# Binder design review: MPN domain-containing protein from Candidatus Thermoplasmatota

Target sequence: MGKIKGIERECLELIKESAKSVHPREFAGMLSVGEDKSIISEVVLLPGTISGDSHAIFKLYMAPIDYSIVGTVHSHPSPYPIPSEADLHLFEEYGRVHIIMAMPYDDNSWRAYNFRGESIELEVVD

Starting binder sequence: SYLYIVKNGNFSAEEYLDLADEILEDFEGRVLSEEDYQTLFALQRKIFRKFREASKERVYEVFRKFIRLMASQYELRANQ

Co-folded model of the target and the binder:
């Protein structure tokens, strides 16, 4: 499997809209690729949790999803798209690419990370 | 069952969106089973794969309903 290099605009827009819609709660989802295996093209929305921590939900639902699932996304109801220690554990367990969308939920308020929690660049593809 | 219909259907984007409206309304206020979640996941995937065939506003409207339903499940389960 090749390196994930980008995300489709429509996918990023859905992530922004999802985060706005549940604010101040967190949303969580799984990221998937399509025809181009290097470009994130789909988000599958997961149930929320009362803890504000998405780890239990990912554990419950990751196994029945097919091999096109490459990573995770979740939102922070704060202006900091920076992983917590719990987020870092999630990133190690569930996929290769991880997105945190933070307030104000726009094109400049999100970051991507690899499984080691290191910041990576994703190109937004039209 | 809904799951069979969604997984085995070959509907237009608009037809899947209409089906989603029906299913989401039917699931409102219920503690969802594992099969119900599989239905919702399959439905999301079918709609997203046809995203470019429908209006963005219509897709976002339906996905807001998905988000709301998914967010409600924790509290419903806690009261079970």
């Amino acid at each position: 499997m090749g390196k994930i290099k980008g995300i489709e605009r429509e996918c990023l827009e859905l992530i922004k809209e999802s985060a706005k819609s549940v604010h101040p709660r967190e949303f969580a989802g799984m990221l998937s690729v399509g025809e181009d295996k290097s470009i994130i093209s789909e988000v599958v929305l997961l149930p929320g949790t009362i803890s504000g921590d998405s780890h239990a939900i990912f554990k419950l639902y990751m196994a029945p999803i097919d091999y096109s699932i490459v990573g995770t996304v979740h939102s922070h109801p704060s202006p900091y798209p920076i992983p917590s220690e719990a987020d870092l554990h999630l990133f190690e367990e569930y996929g290769r690419v991880h997105i945190i969308m933070a307030m104000p939920y726009d094109d400049n308020s999100w970051r991507a990370y690899n499984f080691r929690g290191e910041s990576i660049e994703l190109e937004v593809v039209d | 069952s809904y799951l069979y219909i969604v997984k085995n259907g070959n509907f237009s984007a608009e037809e899947y969106l209409d089906l989603a409206d029906e299913i989401l309304e039917d699931f409102e206020g219920r503690v969802l089973s594992e099969e119900d979640y599989q239905t919702l996941f399959a439905l999301q995937r079918k709609i997203f794969r046809k995203f470019r065939e429908a209006s963005k506003e219509r897709v976002y409207e339906v996905f807001r309903k998905f988000i709301r339903l998914m967010a409600s499940q924790y509290e419903l389960r806690a009261n079970q």

All structures and effects described here are a model's predictions, plausible but not confirmed by measurement.

## Contacts along binder helices 3 and 4

Design 1 makes R64Y+Y74F in the starting binder, the first baseline, and computed binding stays about level. Y64 still lies against target E17 but loses the salt bridge. F74 keeps target T49 and I50 and adds R25 and G48, while binder E75 pairs with target R25. Gains may offset the loss, and the baseline stands.

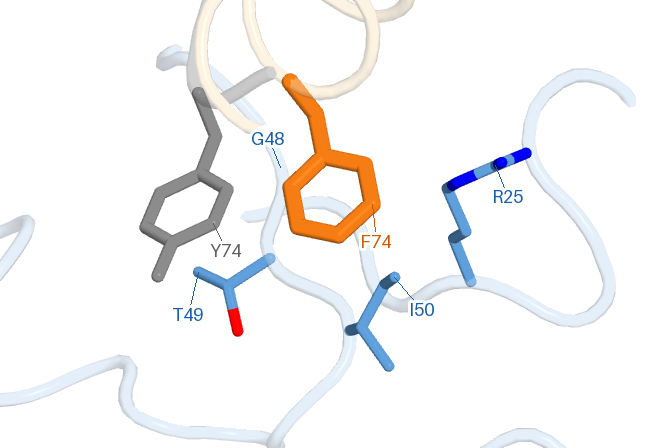
Y74F beside target R25, G48, T49 and I50, with the old side chain gray, the new one orange and target residues blue. Only one of the repeated predictions is pictured each time, with dashes for its possible hydrogen bonds; the text follows the consensus of the predictions, so the two can differ.

Design 2, R52Q+Y60V, is predicted to weaken binding. In the baseline, R52 only grazes target E8 and E10, and Y60 grazes target E10, E13 and L14. The variant cannot be placed reliably, and such light contacts do not explain why.

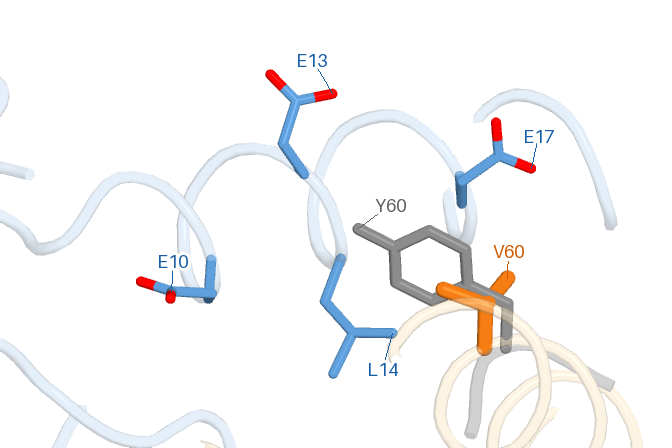
Y60V near target E10, E13, L14 and E17.

With F51Y+M70H, design 3 leaves computed binding about the same. Y51 keeps target E10 and adds a hydrogen bond to E8, while H70 trades methionine's contacts with target L46 and P47 for L45. Binder E75 again pairs with target R25. Neither change is kept.

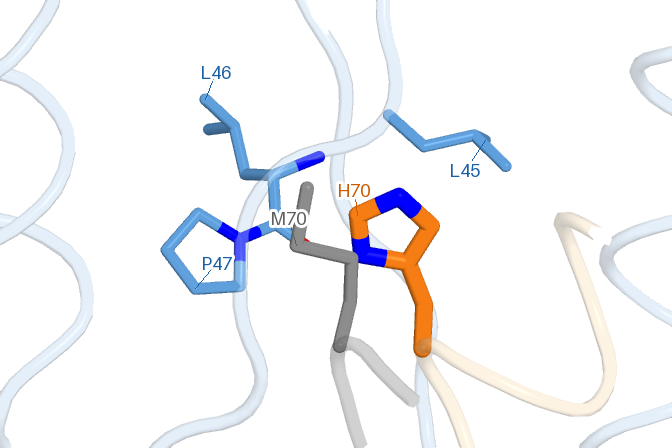
M70H beside target L45, L46 and P47.

Q38E+R49K, in design 4, has little predicted effect on binding. Binder position 38 makes no lasting contact either way, and K49 gives up arginine's salt bridge to target E42. That bridge seems dispensable, although the pairing of binder E75 with target R25 may compensate.

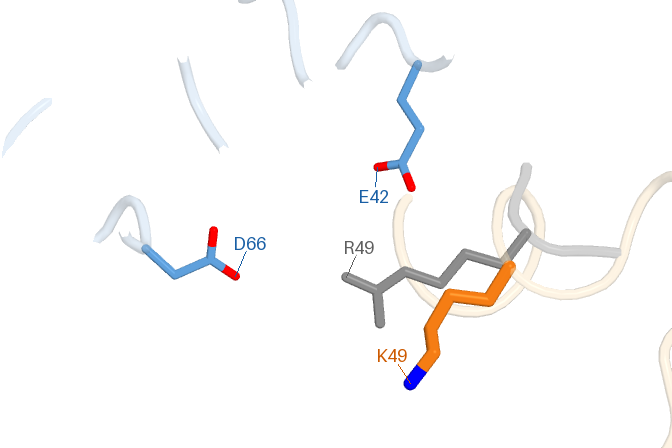
R49K near target E42 and D66.

Design 5 carries Q44L+F66V, and computed binding goes down. Baseline Q44 rests against target V44 and L45 and hydrogen-bonds to the L45 backbone, whereas binder F66 only brushes that leucine. No dependable complex emerges. A leucine side chain cannot make the hydrogen bond, a plausible cause, though F66V may contribute.

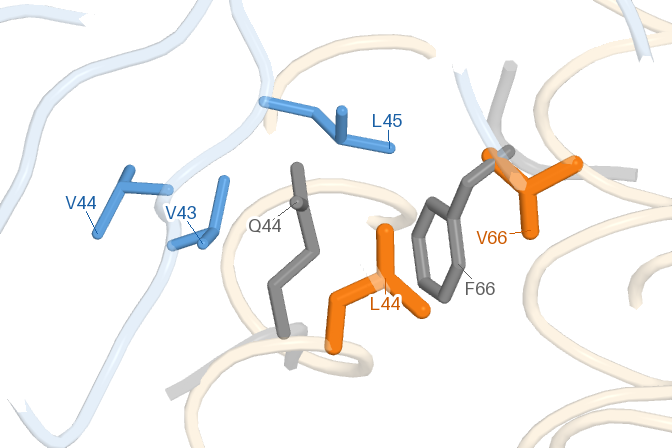
Q44L+F66V beside target V43, V44 and L45.

For design 6, K56L+F63H, predicted binding is essentially unchanged. L56 loses a faint contact with target E10. H63 retains target L14, reaches L45 and hydrogen-bonds to S18, and binder E75 pairs with target R25. A polar ring appears tolerated here, but the baseline remains.

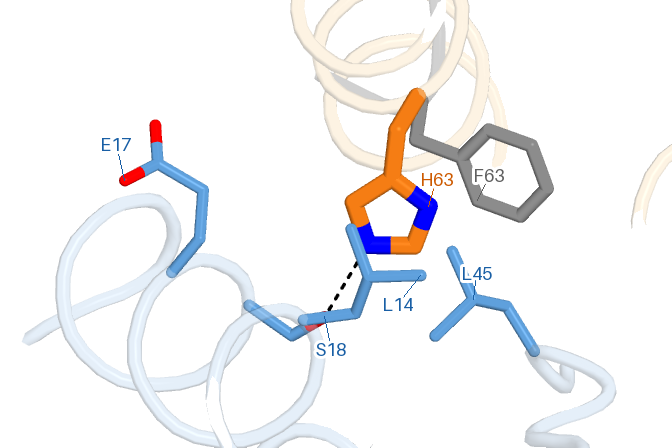
F63H among target L14, E17, S18 and L45.

## The acidic patches and neighbouring loop

Design 7, R45N+R49K, is predicted to weaken binding. Baseline R45 forms salt bridges with target E42 and D66, hydrogen-bonds to S68 and lies against V44. The variant's placement is uncertain. Since design 4 tolerates R49K, the likelier cause is the short, neutral N45, which cannot form those bridges.

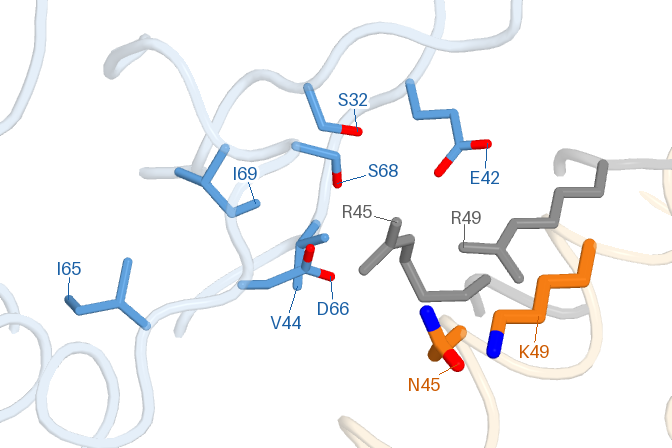
R45N+R49K with target residues including E42, V44, D66 and S68.

Design 8 introduces F51R+Y74E, and computed binding goes up sharply. Where F51 simply rests against target E10, R51 forms salt bridges with both E8 and E10, bringing positive charge to an acidic patch. E74 loses tyrosine's packing against target T49 and I50 and only skims T49. Binder R45 also gains a hydrogen bond to target S32. This comparison cannot divide the credit, and both changes enter the new baseline.

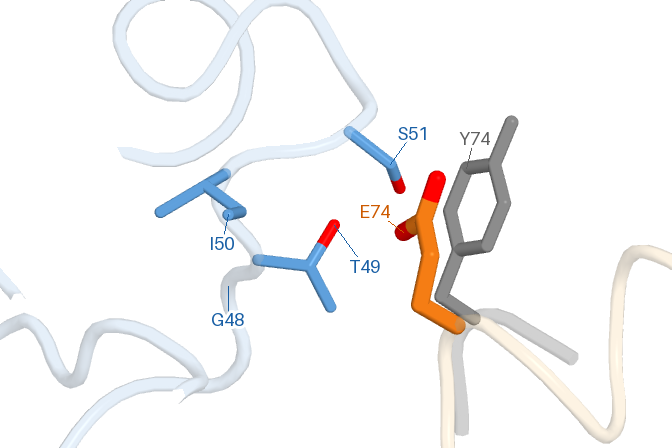
Y74E beside target G48, T49, I50 and S51.

In design 9, R45Y+R51Y, computed binding drops steeply. The changes remove both the arginine that pairs with target E42 and D66 and the one that pairs with E8 and E10. No reliable arrangement is found, probably because neutral rings cannot replace those charges.

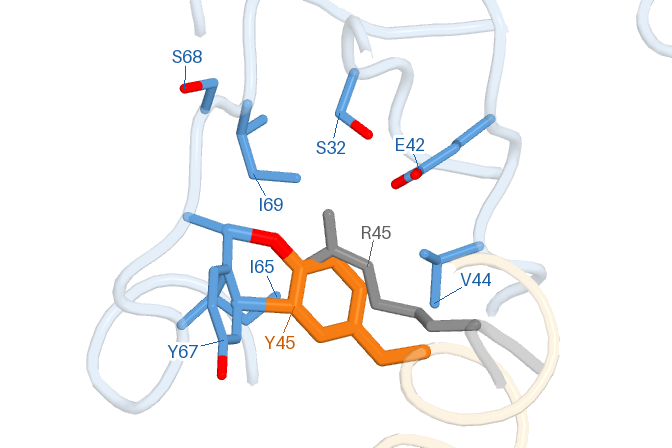
R45Y with target residues including S32, E42, V44 and S68.

I67Y+M70D, design 10, is predicted to weaken binding greatly. Baseline I67 nestles among target S18, V22, F27 and L45, and M70 covers target L46 and P47. Tyrosine may crowd the first site and aspartate may bury a charge at the second, but without a trustworthy complex neither can be singled out.

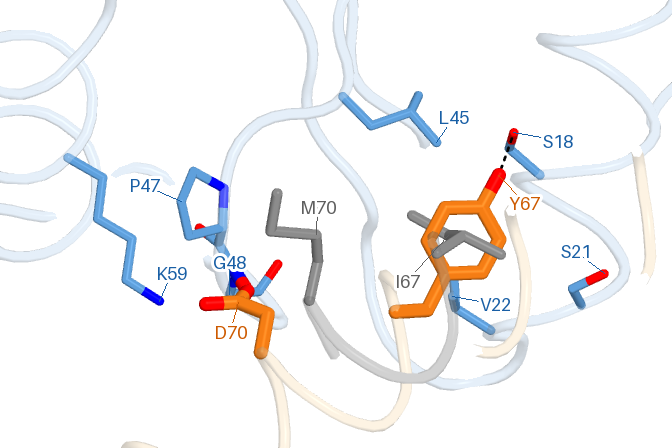
I67Y+M70D with target residues including S18, V22, L45 and P47.

Design 11 combines Q44L+E74Y, and computed binding goes far down. It restores the starting tyrosine near target T49 and again removes the glutamine that bonds to the target L45 backbone. Both designs containing Q44L lack a well-defined complex, which suggests that this bond matters, although neither tests it alone.

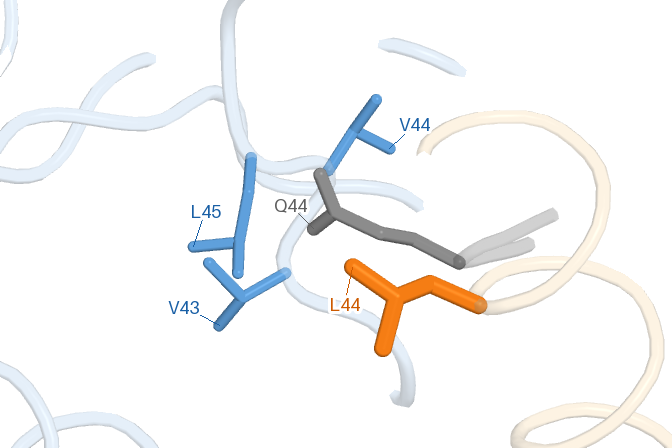
Q44L beside target V43, V44 and L45.

## Helix 3 against the target's strands

Design 12 makes only R51H, which is predicted to weaken binding. H51 still contacts target E10, but the salt bridges to E8 and E10 disappear. Histidine is shorter and mostly neutral, so arginine's reach and charge are the likely missing features.

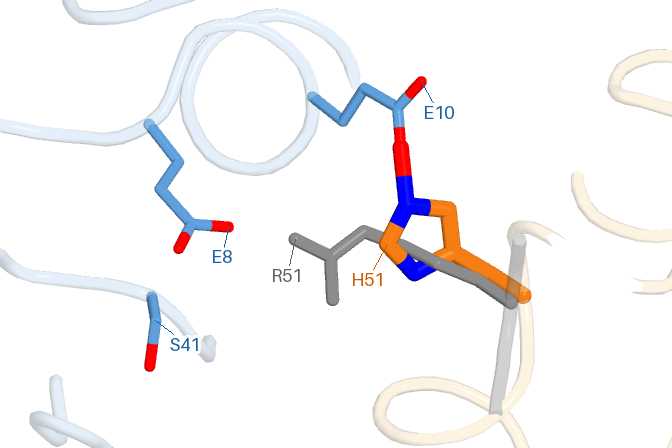
R51H near target E8, E10 and S41.

With F48A in design 13, computed binding holds roughly steady. F48 touches target E10, C11, L14, S41 and E42, whereas alanine keeps only E42. New contacts elsewhere, including a hydrogen bond from binder R51 to the target S41 backbone, may compensate. The ring seems unnecessary despite its broad footprint, but the change is not adopted.

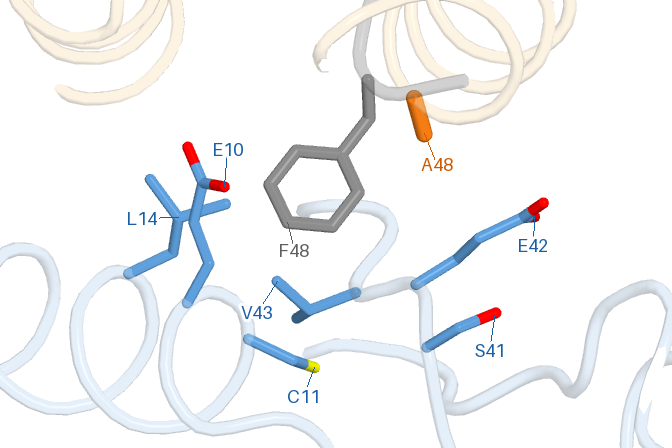
F48A among target E10, C11, L14, S41, E42 and V43.

Design 14, Q38S+F41L, sends computed binding down. F41 spans target V44, L46, P47, Y61 and I65, while leucine reaches only L46. Binder position 38 loses just a glancing contact with target Y61, so poorer coverage of this hydrophobic surface by L41 is the more probable cause.

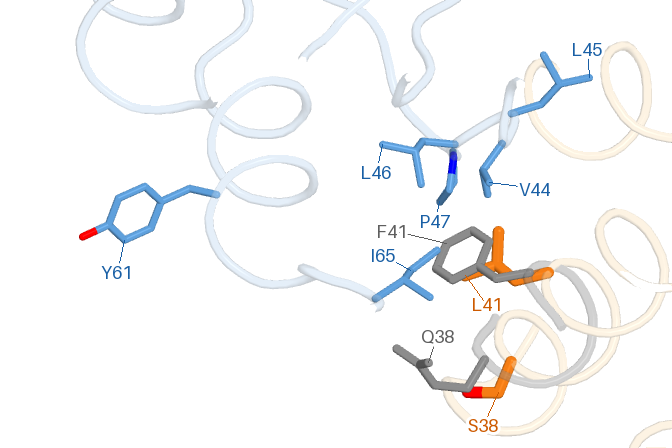
Q38S+F41L with target residues including V44, L46, P47, Y61 and I65.

R51E+A71R, in design 15, is predicted to weaken binding severely. Glutamate replaces the arginine paired with target E8 and E10, inviting repulsion. A long, positive side chain also replaces an alanine in light contact with target V22. Either could hurt, and the variant has no dependable placement.

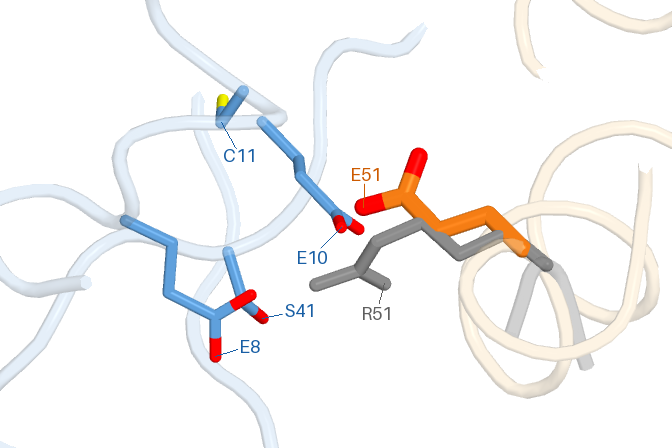
R51E near target E8, E10, C11 and S41.

## Charged edges of the interface

Design 16 changes S72D alone, and computed binding rises markedly. Serine has no stable partner, whereas D72 forms a salt bridge with target R25, taking over from binder E75. Binder E74 also settles against target G48 and hydrogen-bonds to the T49 backbone. The new charge pair may seat this end of helix 4 better, and the design becomes the baseline.

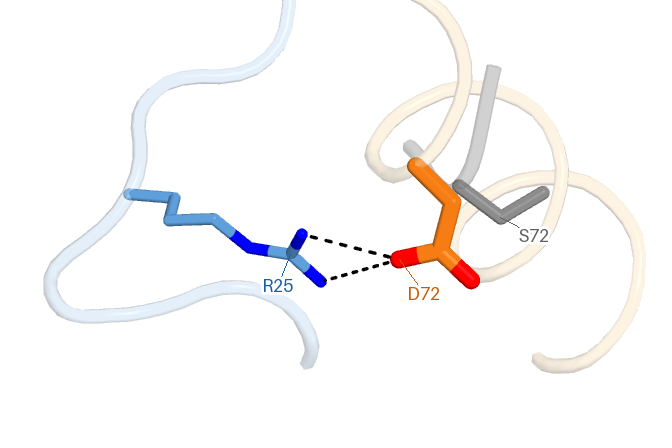
S72D beside target R25.

Design 17, the reversion R51F, is predicted to weaken binding substantially. The ring keeps contact with target E10 but forms neither salt bridge, and binder R64 loses its packing against target E17. This single change supports a major role for R51 in design 8.

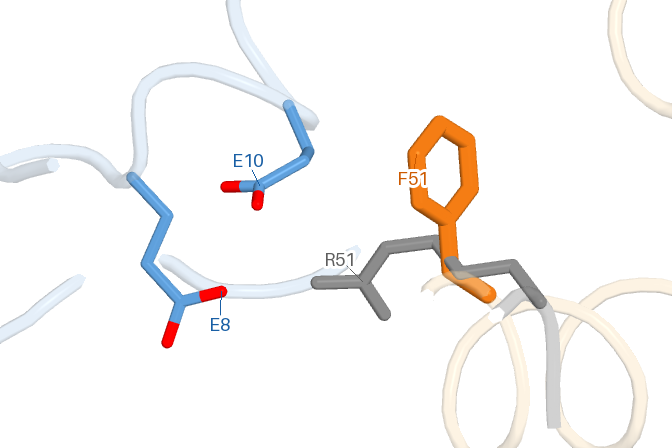
R51F near target E8 and E10.

Under R77E, design 18, computed binding goes down. R77 forms a salt bridge with target D53, while E77 finds no lasting partner and may be repelled. The backbone hydrogen bond between binder M70 and target G48 also disappears.

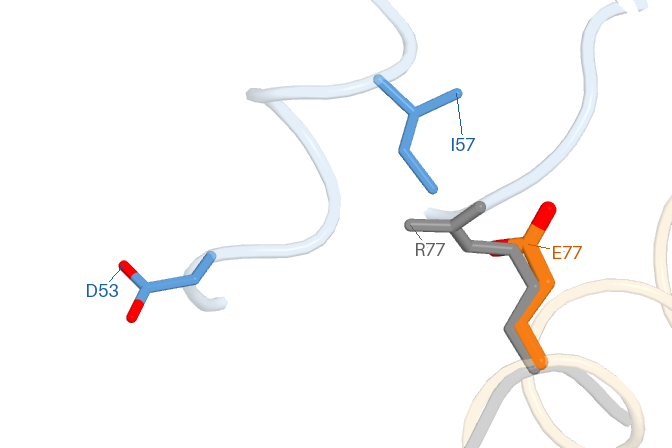
R77E near target D53 and I57.

## The strand edge and hydrophobic surface

Design 19, Y37I+F48Q, is predicted to strengthen binding. I37 keeps target P47 and exchanges I57 for Y61. Q48 retains target L14 and E42, gives up E10 and C11, and hydrogen-bonds to the V43 backbone, which a phenyl ring cannot do. Target E10 switches its salt bridge from binder R51 to K56, and R51 bonds to the target S41 backbone. An amide may suit this strand edge, but neither change is tested alone. Both are kept.

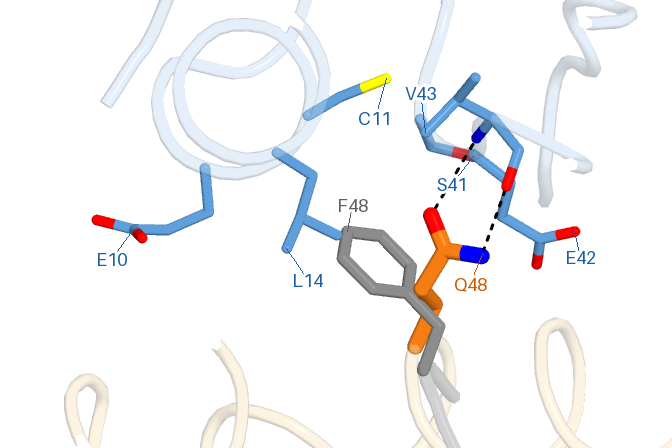
F48Q among target E10, C11, L14, S41, E42 and V43.

## The whole interface

Design 19 is the best overall, carrying Y37I+F48Q+F51R+S72D+Y74E, with a confidently modelled interface and predicted binding far stronger than at the start.

Final binder sequence: SYLYIVKNGNFSAEEYLDLADEILEDFEGRVLSEEDIQTLFALQRKIQRKRREASKERVYEVFRKFIRLMADQEELRANQ

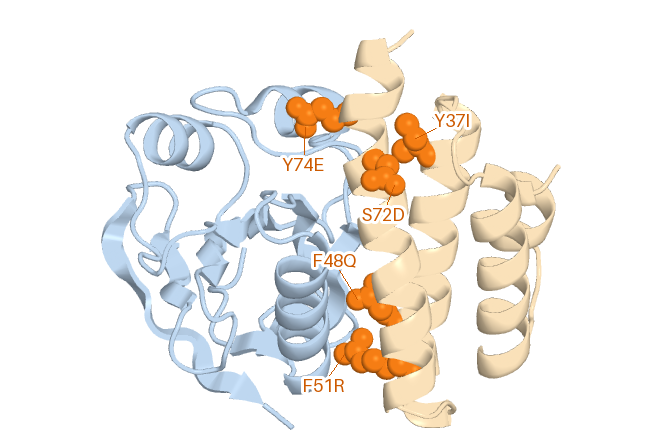
The final complex, with the target pale blue, the binder pale orange and side chains that differ from the start as orange spheres.

The predictions favor charges matched to the target around a hydrophobic centre. Single changes give the clearest support for arginine at binder 51, facing target E8 and E10; aspartate at 72, facing target R25; and arginine at 77, facing target D53. Paired changes also point to arginine at binder 45, for target E42 and D66.

In the centre, again on paired evidence, they favor an aromatic ring at binder 41 and nonpolar side chains such as I67 and M70, together covering target V44 through P47. Glutamines at binder 44 and 48 supply hydrogen bonds to the target's strand backbone, while positions 37 and 48 need not be aromatic. Binder positions 49, 63 and 64 appear more tolerant.

The predictions argue against neutral rings in place of R51, acidic residues opposite the target's acidic patches, and losing the polar groups at binder 44 or 45. Shrinking F41, or combining a bulky residue at 67 with a charged one at 70, also looks best avoided.